# Designing a minibinder against a fungal UEV domain

The target was a UEV domain-containing protein from Hypocreomycetidae.

Target sequence: MPVQQHVLNWLYSVLTSEYHDVNRTYNDVARVLNCYSTLTPRTDVHTFANGSSALLLHVSGTLPVVFRGSTYRFPLSIWVPHAYPKEPPLVYVTPTQSMVVRPGQHVDPQGQVYHPYLVRWHEFWDKSTLEDFLLVLTDVFAKEPPVLSRQALRPAQTTTRPEPTPPPLPPLPPEMAPTAAARPQSAPTDPV

Starting binder: QSDEELIAQLVREINMSIDSDEAIERGLRLLQRLPNGSSRRYRRILKLALRDARYRQAEYAAQ

In silico complex, binder last:
Amino acid sequence: MPVQQHVLNWLYSVLTSEYHDVNRTYNDVARVLNCYSTLTPRTDVHTFANGSSALLLHVSGTLPVVFRGSTYRFPLSIWVPHAYPKEPPLVYVTPTQSMVVRPGQHVDPQGQVYHPYLVRWHEFWDKSTLEDFLLVLTDVFAKEPPVLSRQALRPAQTTTRPEPTPPPLPPLPPEMAPTAAARPQSAPTDPV
Amino acid sequence: QSDEELIAQLVREINMSIDSDEAIERGLRLLQRLPNGSSRRYRRILKLALRDARYRQAEYAAQ
């Protein structure tokens, strides 16, 4: 499903005021919007750790990931800094009320995403793209889902949770899975 | 409380839906009241957010 022209016109207009590389940022974001119909763009205020704020392009929604033969839609928020592509995107897992963040190697308890692709972005900025990172992240989440169902954390379960072992498949919120008839090509999974 | 917090909240309201005329009007009134010297960066954020929201409405209406 191609992105609509009025969205692309708006995107270009947004980028002309504060963004350092309008053409590269436009092309990278447009490719993401064309490839991921469950992500939508807007502007919003981002507050950095030092307390300063900026009006940034914010691409948010869900990332579809094949996990054990089913497609799950994980909540994702991507902030595009004004100095993109010389600075990496700021990427967060943004759970709804039915879920909580699953912290791990690539996602902290606040939901911020960490990966060598982002850490080394400044060294390889001319070859690094939003779309390539989302492919990397899809593979990461297929092995380590970034959220858990809040229902699975309820104390009403009478069985004792198993002691720590190699990571089991986490219980995922059922509303995140599409119907089985729409299953995409599965990605390999290997619990961490 | 702070101009920064007020502007951030207003930008979120402006961007909640395509029909955000009331929030846009509140933003325009706030922009007229803000002192030019004391919140220049945040005043610019609000100005750009308002411009972008009105552009989005105009593009949507032309589709």
């Amino acid at each position: 499903m191609p992105v609509q022209q009025h969205v692309l016109n708006w995107l270009y207009s947004v980028l002309t005021s504060e963004y350092h590389d309008v053409n590269r940022t436009y092309n990278d974001v447009a490719r993401v919007l064309n490839c991921y119909s469950t992500l939508t763009p807007r502007t919003d205020v981002h507050t950095f750790a030092n307390g300063s704020s900026a009006l940034l392009l914010h691409v948010s929604g869900t990332l579809p990931v094949v996990f054990r033969g089913s497609t799950y839609r994980f909540p994702l928020s991507i902030w595009v800094p004004h100095a993109y592509p010389k600075e990496p995107p700021l990427v967060y897992v943004t759970p709804t009320q039915s879920m909580v963040v699953r912290p791990g190697q690539h996602v902290d308890p606040q939901g911020q995403v960490y990966h060598p692709y982002l850490v080394r972005w400044h060294e390889f900025w001319d070859k690094s793209t939003l779309e390539d990172f989302l492919l990397v992240l899809t593979d990461v989440f297929a092995k380590e889902p970034p959220v858990l169902s809040r229902q699975a954390l309820r104390p009403a379960q009478t069985t004792t949770r198993p002691e720590p072992t190699p990571p089991p498949l986490p219980p995922l919120p059922p509303e995140m899975a599409p119907t089985a008839a729409a299953r995409p090509q599965s990605a390999p999974t290997d619990p961490v | 409380q702070s101009d920064e917090e007020l502007i951030a909240q207003l930008v979120r309201e402006i961007n909640m839906s395509i029909d955000s005329d009331e929030a846009i009007e509140r933003g325009l009134r706030l922009l007229q009241r803000l002192p030019n010297g004391s919140s220049r960066r945040y005043r610019r954020i609000l100005k750009l957010a308002l411009r972008d929201a009105r552009y989005r409405q105009a593009e949507y209406a032309a589709q």

Every structure and binding effect described here was inferred by computation, and none was observed in an experiment.

1. The first mutant combined Y42Q, R51H and Y55K in the binder's third helix, and was expected to bind much more weakly than the start. Binder Y42 had rested against target S53, R51 had hydrogen-bonded to target S17 and the S13 backbone, and Y55 had covered target N9, W10 and S13. The mutant could not be placed reliably on the target, so it was unclear which change mattered.

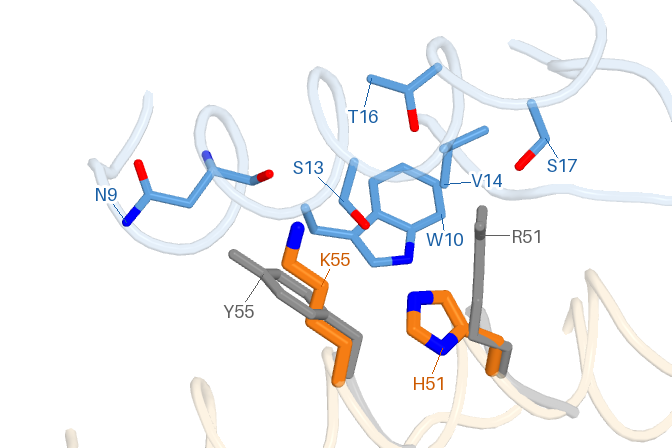
R51H and Y55K are overlaid on the earlier pose near target N9, W10, S13 and S17, with old side chains gray, new ones orange and target residues blue. In every panel, a dashed line is a polar contact in that particular model; the text goes by what most predictions agree on, which may be fewer bonds.

2. With N15L and I45R, the prediction was a far weaker binder, without a dependable pose. Binder N15 had hydrogen-bonded to the target T43 backbone, which a leucine side chain cannot do. Binder I45 had lain against target A54 and L55, a nonpolar patch probably ill suited to arginine's charge.

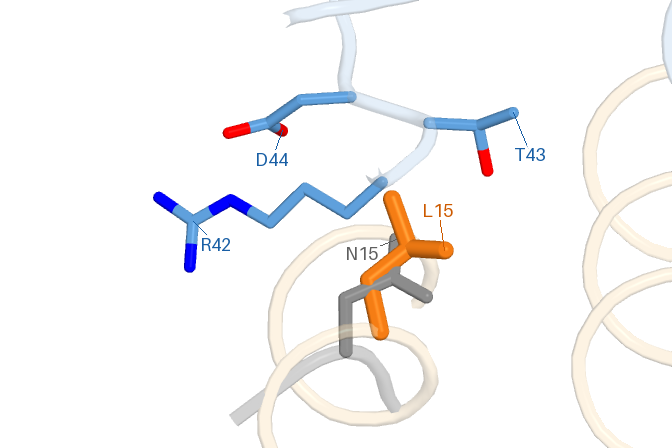
N15L is overlaid on the earlier pose beside target R42, T43 and D44.

3. A8R with E59L was expected to give a stronger binder, and this mutant became the current lead. Binder R8 kept alanine's contact with target V45 and reached further to hydrogen-bond with T47. Binder L59 gave up glutamate's hydrogen bond to target N9 and its contact with H6, settling against N9 and W10. Binder R56 also gained a bond to the target P41 backbone. Either the added polar contacts or leucine's fit against tryptophan could have helped.

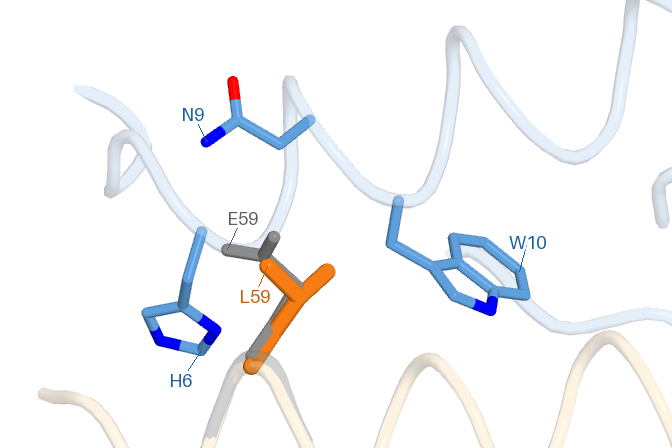
E59L is shown with target H6, N9 and W10.

4. A mutant carrying S2T, L31V and Y60W was expected to be a much weaker binder. Binder positions 2 and 31 made no lasting target contact before or after. Binder Y60 had only grazed target H6, whereas W60 lay against H6 and V7, although R56 lost its bond to target P41. These contacts did little to explain so large a drop.

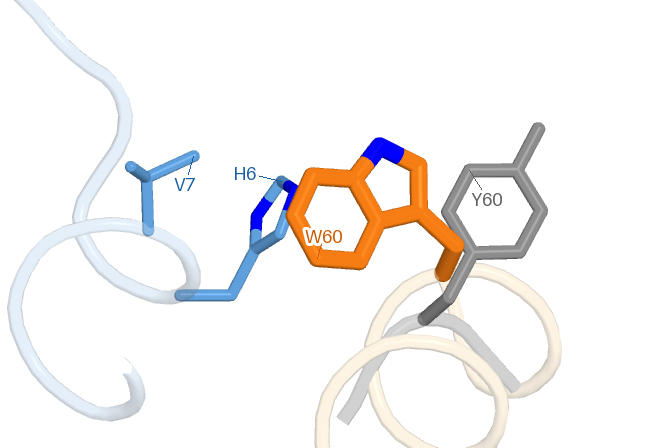
Y60W is shown with target H6 and V7.

5. Next came Y60W with M16E and R56K, a combination expected to bind more strongly, and it became the current lead. Binder position 16 stayed off the target. K56 kept arginine's contact with target W10 but not its bond to P41, while W60 spread across target H6, V7 and W10. The larger ring plausibly covered more nonpolar surface. Since Y60W had also appeared in the preceding mutant, its effect seemed to depend on the accompanying changes.

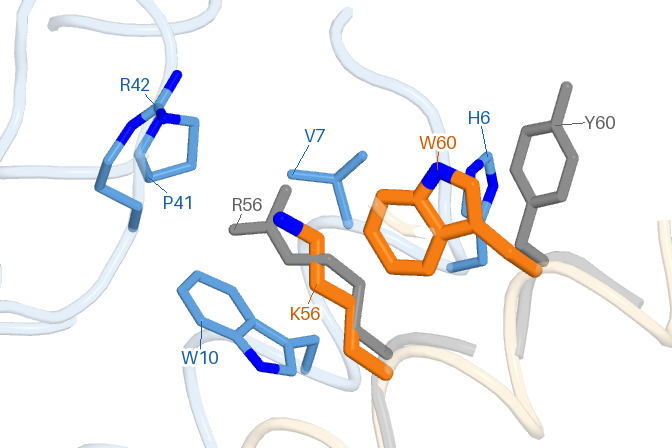
R56K and Y60W are shown with target H6, V7, W10 and P41.

6. E16F, R41K and A49R together gave a far weaker predicted binder, with no trustworthy placement. Binder E16 had been out of contact, R41 had hydrogen-bonded to the target S53 backbone, and A49 had sat against target L55. A long, charged arginine may have crowded a spot suited to a methyl group, though that change was not isolated.

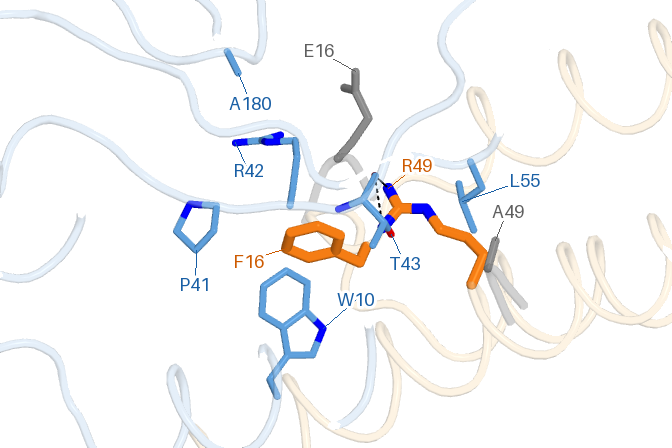
A49R and E16F are shown with target W10, R42, T43 and L55.

7. For V11S, R51Q and L59V, much weaker binding was expected, and the pose was again uncertain. Binder V11 had touched target V45, R51 had hydrogen-bonded to target S17, and L59 had lain against target N9 and W10. All the replacements were smaller, so they may have fallen short of their partners.

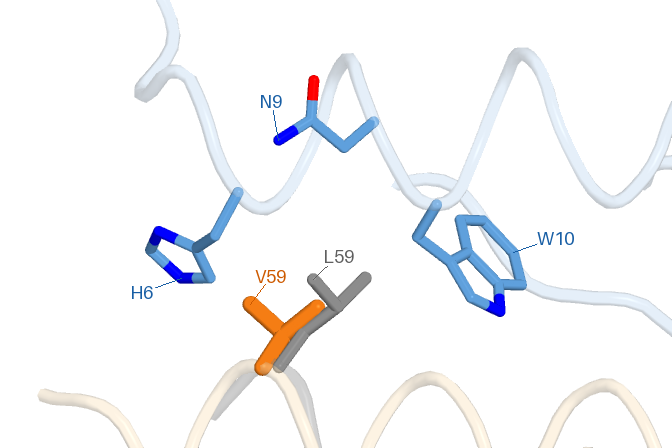
L59V is overlaid on the earlier pose near target H6, N9 and W10.

8. The mutant with L46A and Y55L was expected to bind about as well as the current lead, which stayed in place. Binder position 46 remained out of contact, and L55 only brushed target W10 and S13, where tyrosine had rested fully. Binder Y42 lost its hold on target S53, while V11, N15 and R51 gained contacts with target D44, R42 and the V14 backbone, respectively. The ring at binder position 55 appeared dispensable.

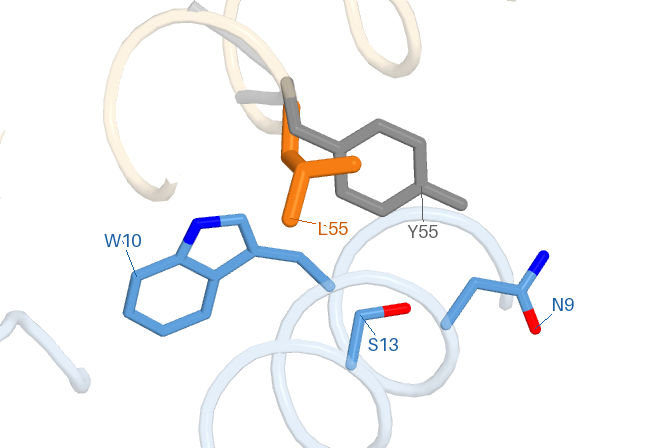
Y55L is shown with target N9, W10 and S13.

9. Pairing N15F with R44A was expected to weaken binding greatly, and no reliable pose emerged. Phenylalanine could not reproduce the hydrogen bond from binder N15 to the target T43 backbone, nor could alanine keep the salt bridge from binder R44 to target E18. This was the second nonpolar replacement of N15 to accompany a large drop, which suggested a need for a polar side chain there.

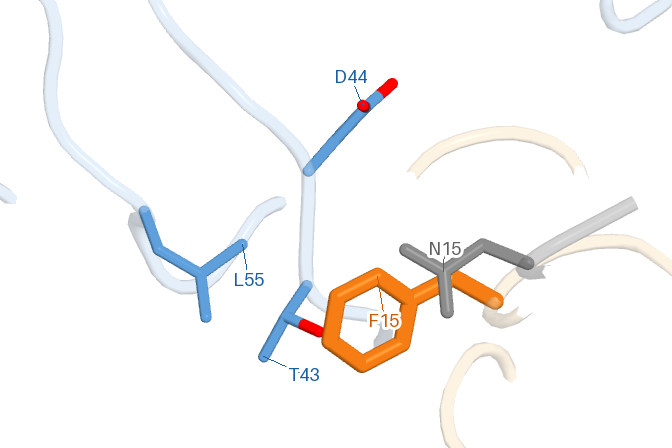
N15F is overlaid on the earlier pose beside target T43, D44 and L55.

10. R41N and Y42W yielded a stronger predicted binder, which took over as the current lead. Binder N41 preserved the hydrogen bond to the target S53 backbone with a shorter, neutral side chain. W42 lost tyrosine's hydrogen bond to S53 but lay against both S53 and target V45, and binder V11 gained contact with target D44. Broader coverage of the target's strands was a plausible reason, although neither change was tested alone.

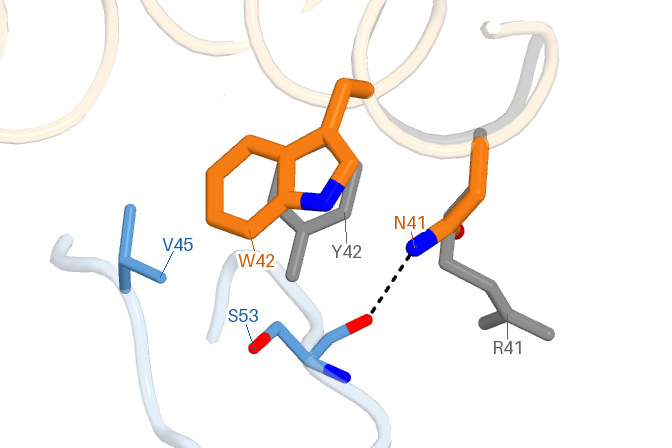
Y42W and R41N are shown with target V45 and S53.

11. With L48E and A49R, the mutant was expected to be a far weaker binder. Binder L48 had leaned on target E18, whereas E48 hydrogen-bonded to S17. R49 still touched target L55 and also bonded to the T43 backbone. Binder N15 switched from that backbone to target D44, while V11 lost target D44 and I45 lost target S53. The arginine may have displaced N15, and the new glutamate may have been repelled by target E18, outweighing the new hydrogen bonds.

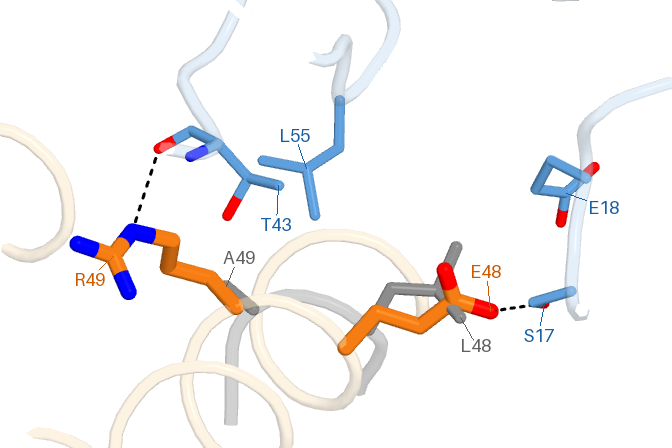
A49R and L48E are shown with target S17, E18, T43 and L55.

12. Little difference in binding was expected from I45V and Y55T, and they were not kept. Binder V45 retained target L55 but no longer reached S53 or A54, and binder T55 retained target W10 but not S13. Position 45 apparently tolerated a smaller side chain that was still nonpolar.

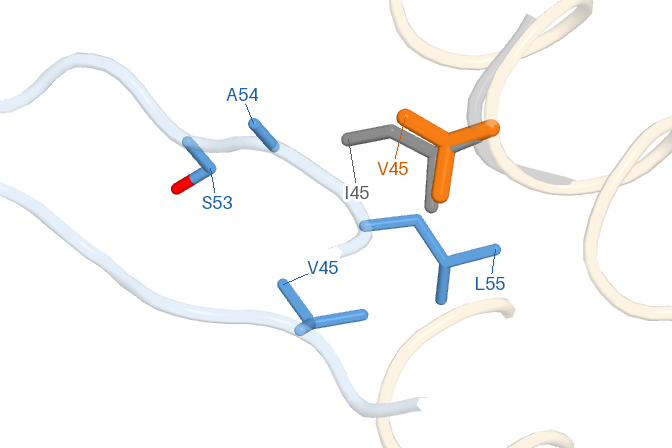
I45V is shown with target V45, S53, A54 and L55.

13. V11T with L48N produced a much weaker predicted binder. Binder V11 had contacted target D44 and V45, and L48 had contacted target E18, but neither replacement held a steady contact. The binder shifted, its R8 and I45 losing target S53 and its R51 losing target S17. Threonine is close to valine in size, so added polarity at one or both positions was a likelier cause than crowding.

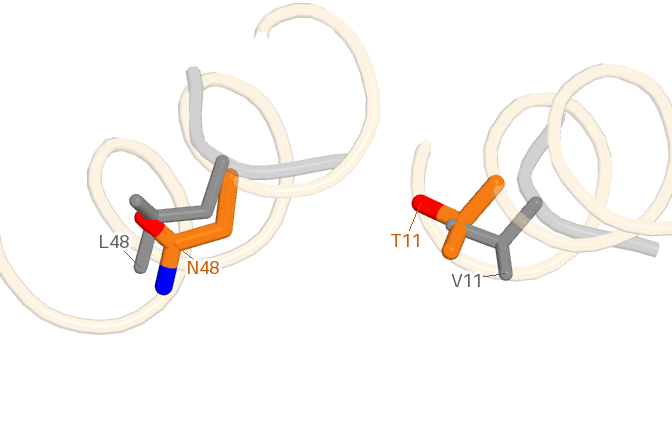
V11T and L48N are shown with the old binder overlaid on the new pose and no target residue near enough to draw.

14. The mutant bearing R44E and L59E was expected to roughly match the current lead, and was not carried forward. Binder position 44 lost its salt bridge to target E18. Restored E59 kept the contacts with target N9 and W10, added H6, and hydrogen-bonded to N9. Either the salt bridge contributed little or E59 made up for it, which pointed toward N15F as the costlier change in mutant 9.

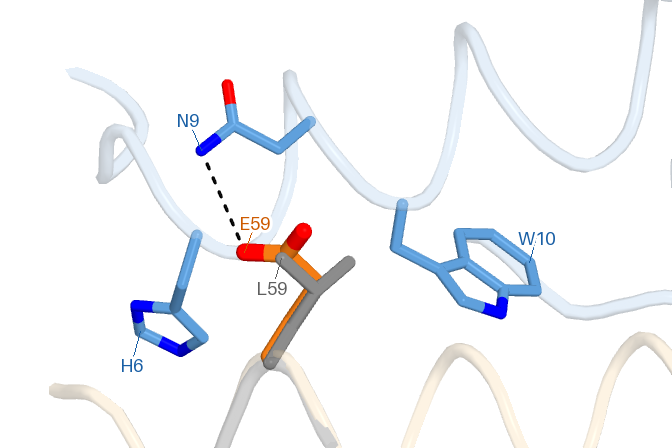
L59E is shown with target H6, N9 and W10.

15. S20L and Y55V were expected to make a stronger binder, and the mutant became the current lead. Binder position 20, in the second helix, stayed off the target, and V55 merely skimmed target W10 and S13, where tyrosine had made fuller contact. The contacts did not explain the gain. Leucine at position 20 might have steadied the binder's own fold, but its effect was not isolated.

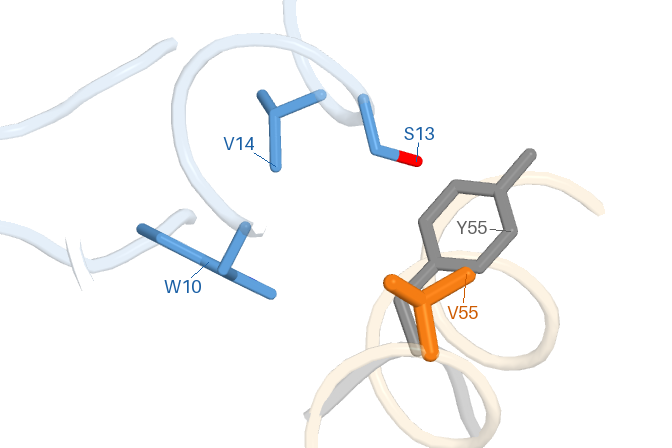
Y55V is shown with target W10, S13 and V14.

16. Q9E and V11I left the predicted binding essentially unchanged and were set aside. Binder position 9 stayed out of contact. I11 kept valine's contact with target D44 but lost target L55, while binder V55 settled against target W10. Set beside the serine and threonine mutants, this suggested that position 11 preferred a nonpolar side chain.

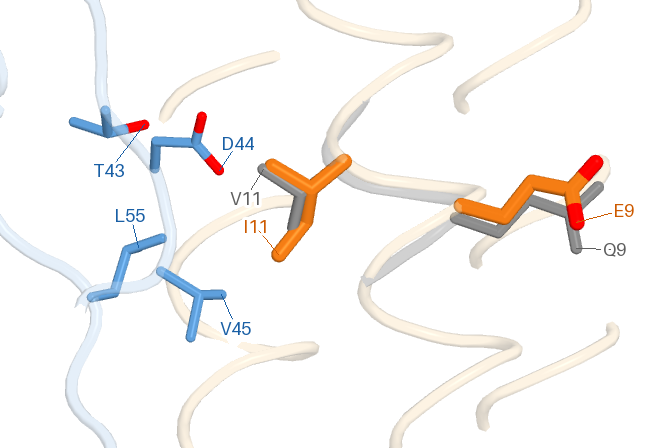
V11I and Q9E are shown with target T43, D44, V45 and L55.

17. With D21T and Q32R, the binder was expected to be neither stronger nor weaker, and the current lead stood. Both positions lay in the second helix and made no lasting target contact before or after, which probably explained why the altered charge mattered so little.

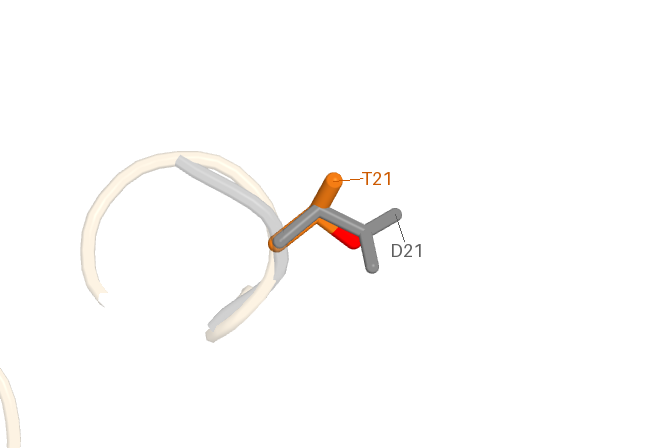
D21T is shown with no target residue near enough to draw.

18. E5Q and I7V gave a mutant of about the same predicted strength, and they were not kept. Neither of these first-helix positions engaged the target in either form. Binder V55 gained contact with target W10, to no evident benefit.

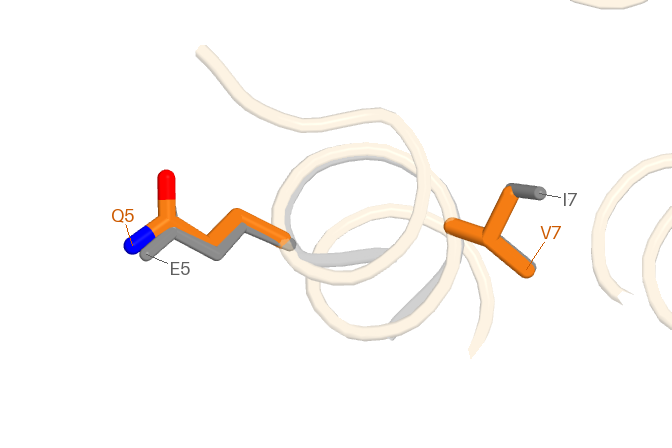
E5Q and I7V are shown with no target residue near enough to draw.

The best design was mutant 15, which carried A8R, M16E, S20L, R41N, Y42W, Y55V, R56K, E59L and Y60W. It was expected to be a much stronger binder than the start, and its interface was predicted with confidence.

Final binder: QSDEELIRQLVREINESIDLDEAIERGLRLLQRLPNGSSRNWRRILKLALRDARVKQALWAAQ

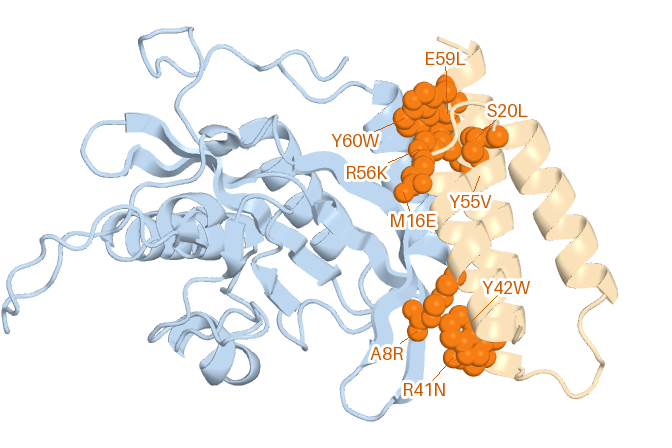
The final complex is shown with the target pale blue, the binder pale orange and the side chains that differ from the start as orange spheres.

Because changes always came in groups, the preferences at single positions remained inferences. Along the target's strands, the predictions favored nonpolar binder residues: valine or isoleucine at 11 and 45, a small alanine at 49 against target L55, and tryptophan at 42 over target V45 and S53. Around these they favored hydrogen-bonding side chains, with binder N15 reaching the target T43 backbone, N41 the S53 backbone, and R8 both T47 and S53.

On the target's helix, the favored design surrounded W10 with binder D52, K56, L59 and W60, while W60 and Q63 engaged target H6. Binder L48 and R44 met target E18. There appeared to be latitude at binder positions 44 and 59, and position 55 needed no aromatic ring.

The predictions disfavored mutants with polar residues at binder position 11 or 48, nonpolar ones at 15, or arginine at 45 or 49. Both mutants that replaced R51 also fared poorly, although it made no steady target contact in the final model. Overall, the predictions favored close nonpolar contact bordered by hydrogen bonds to the target's backbone.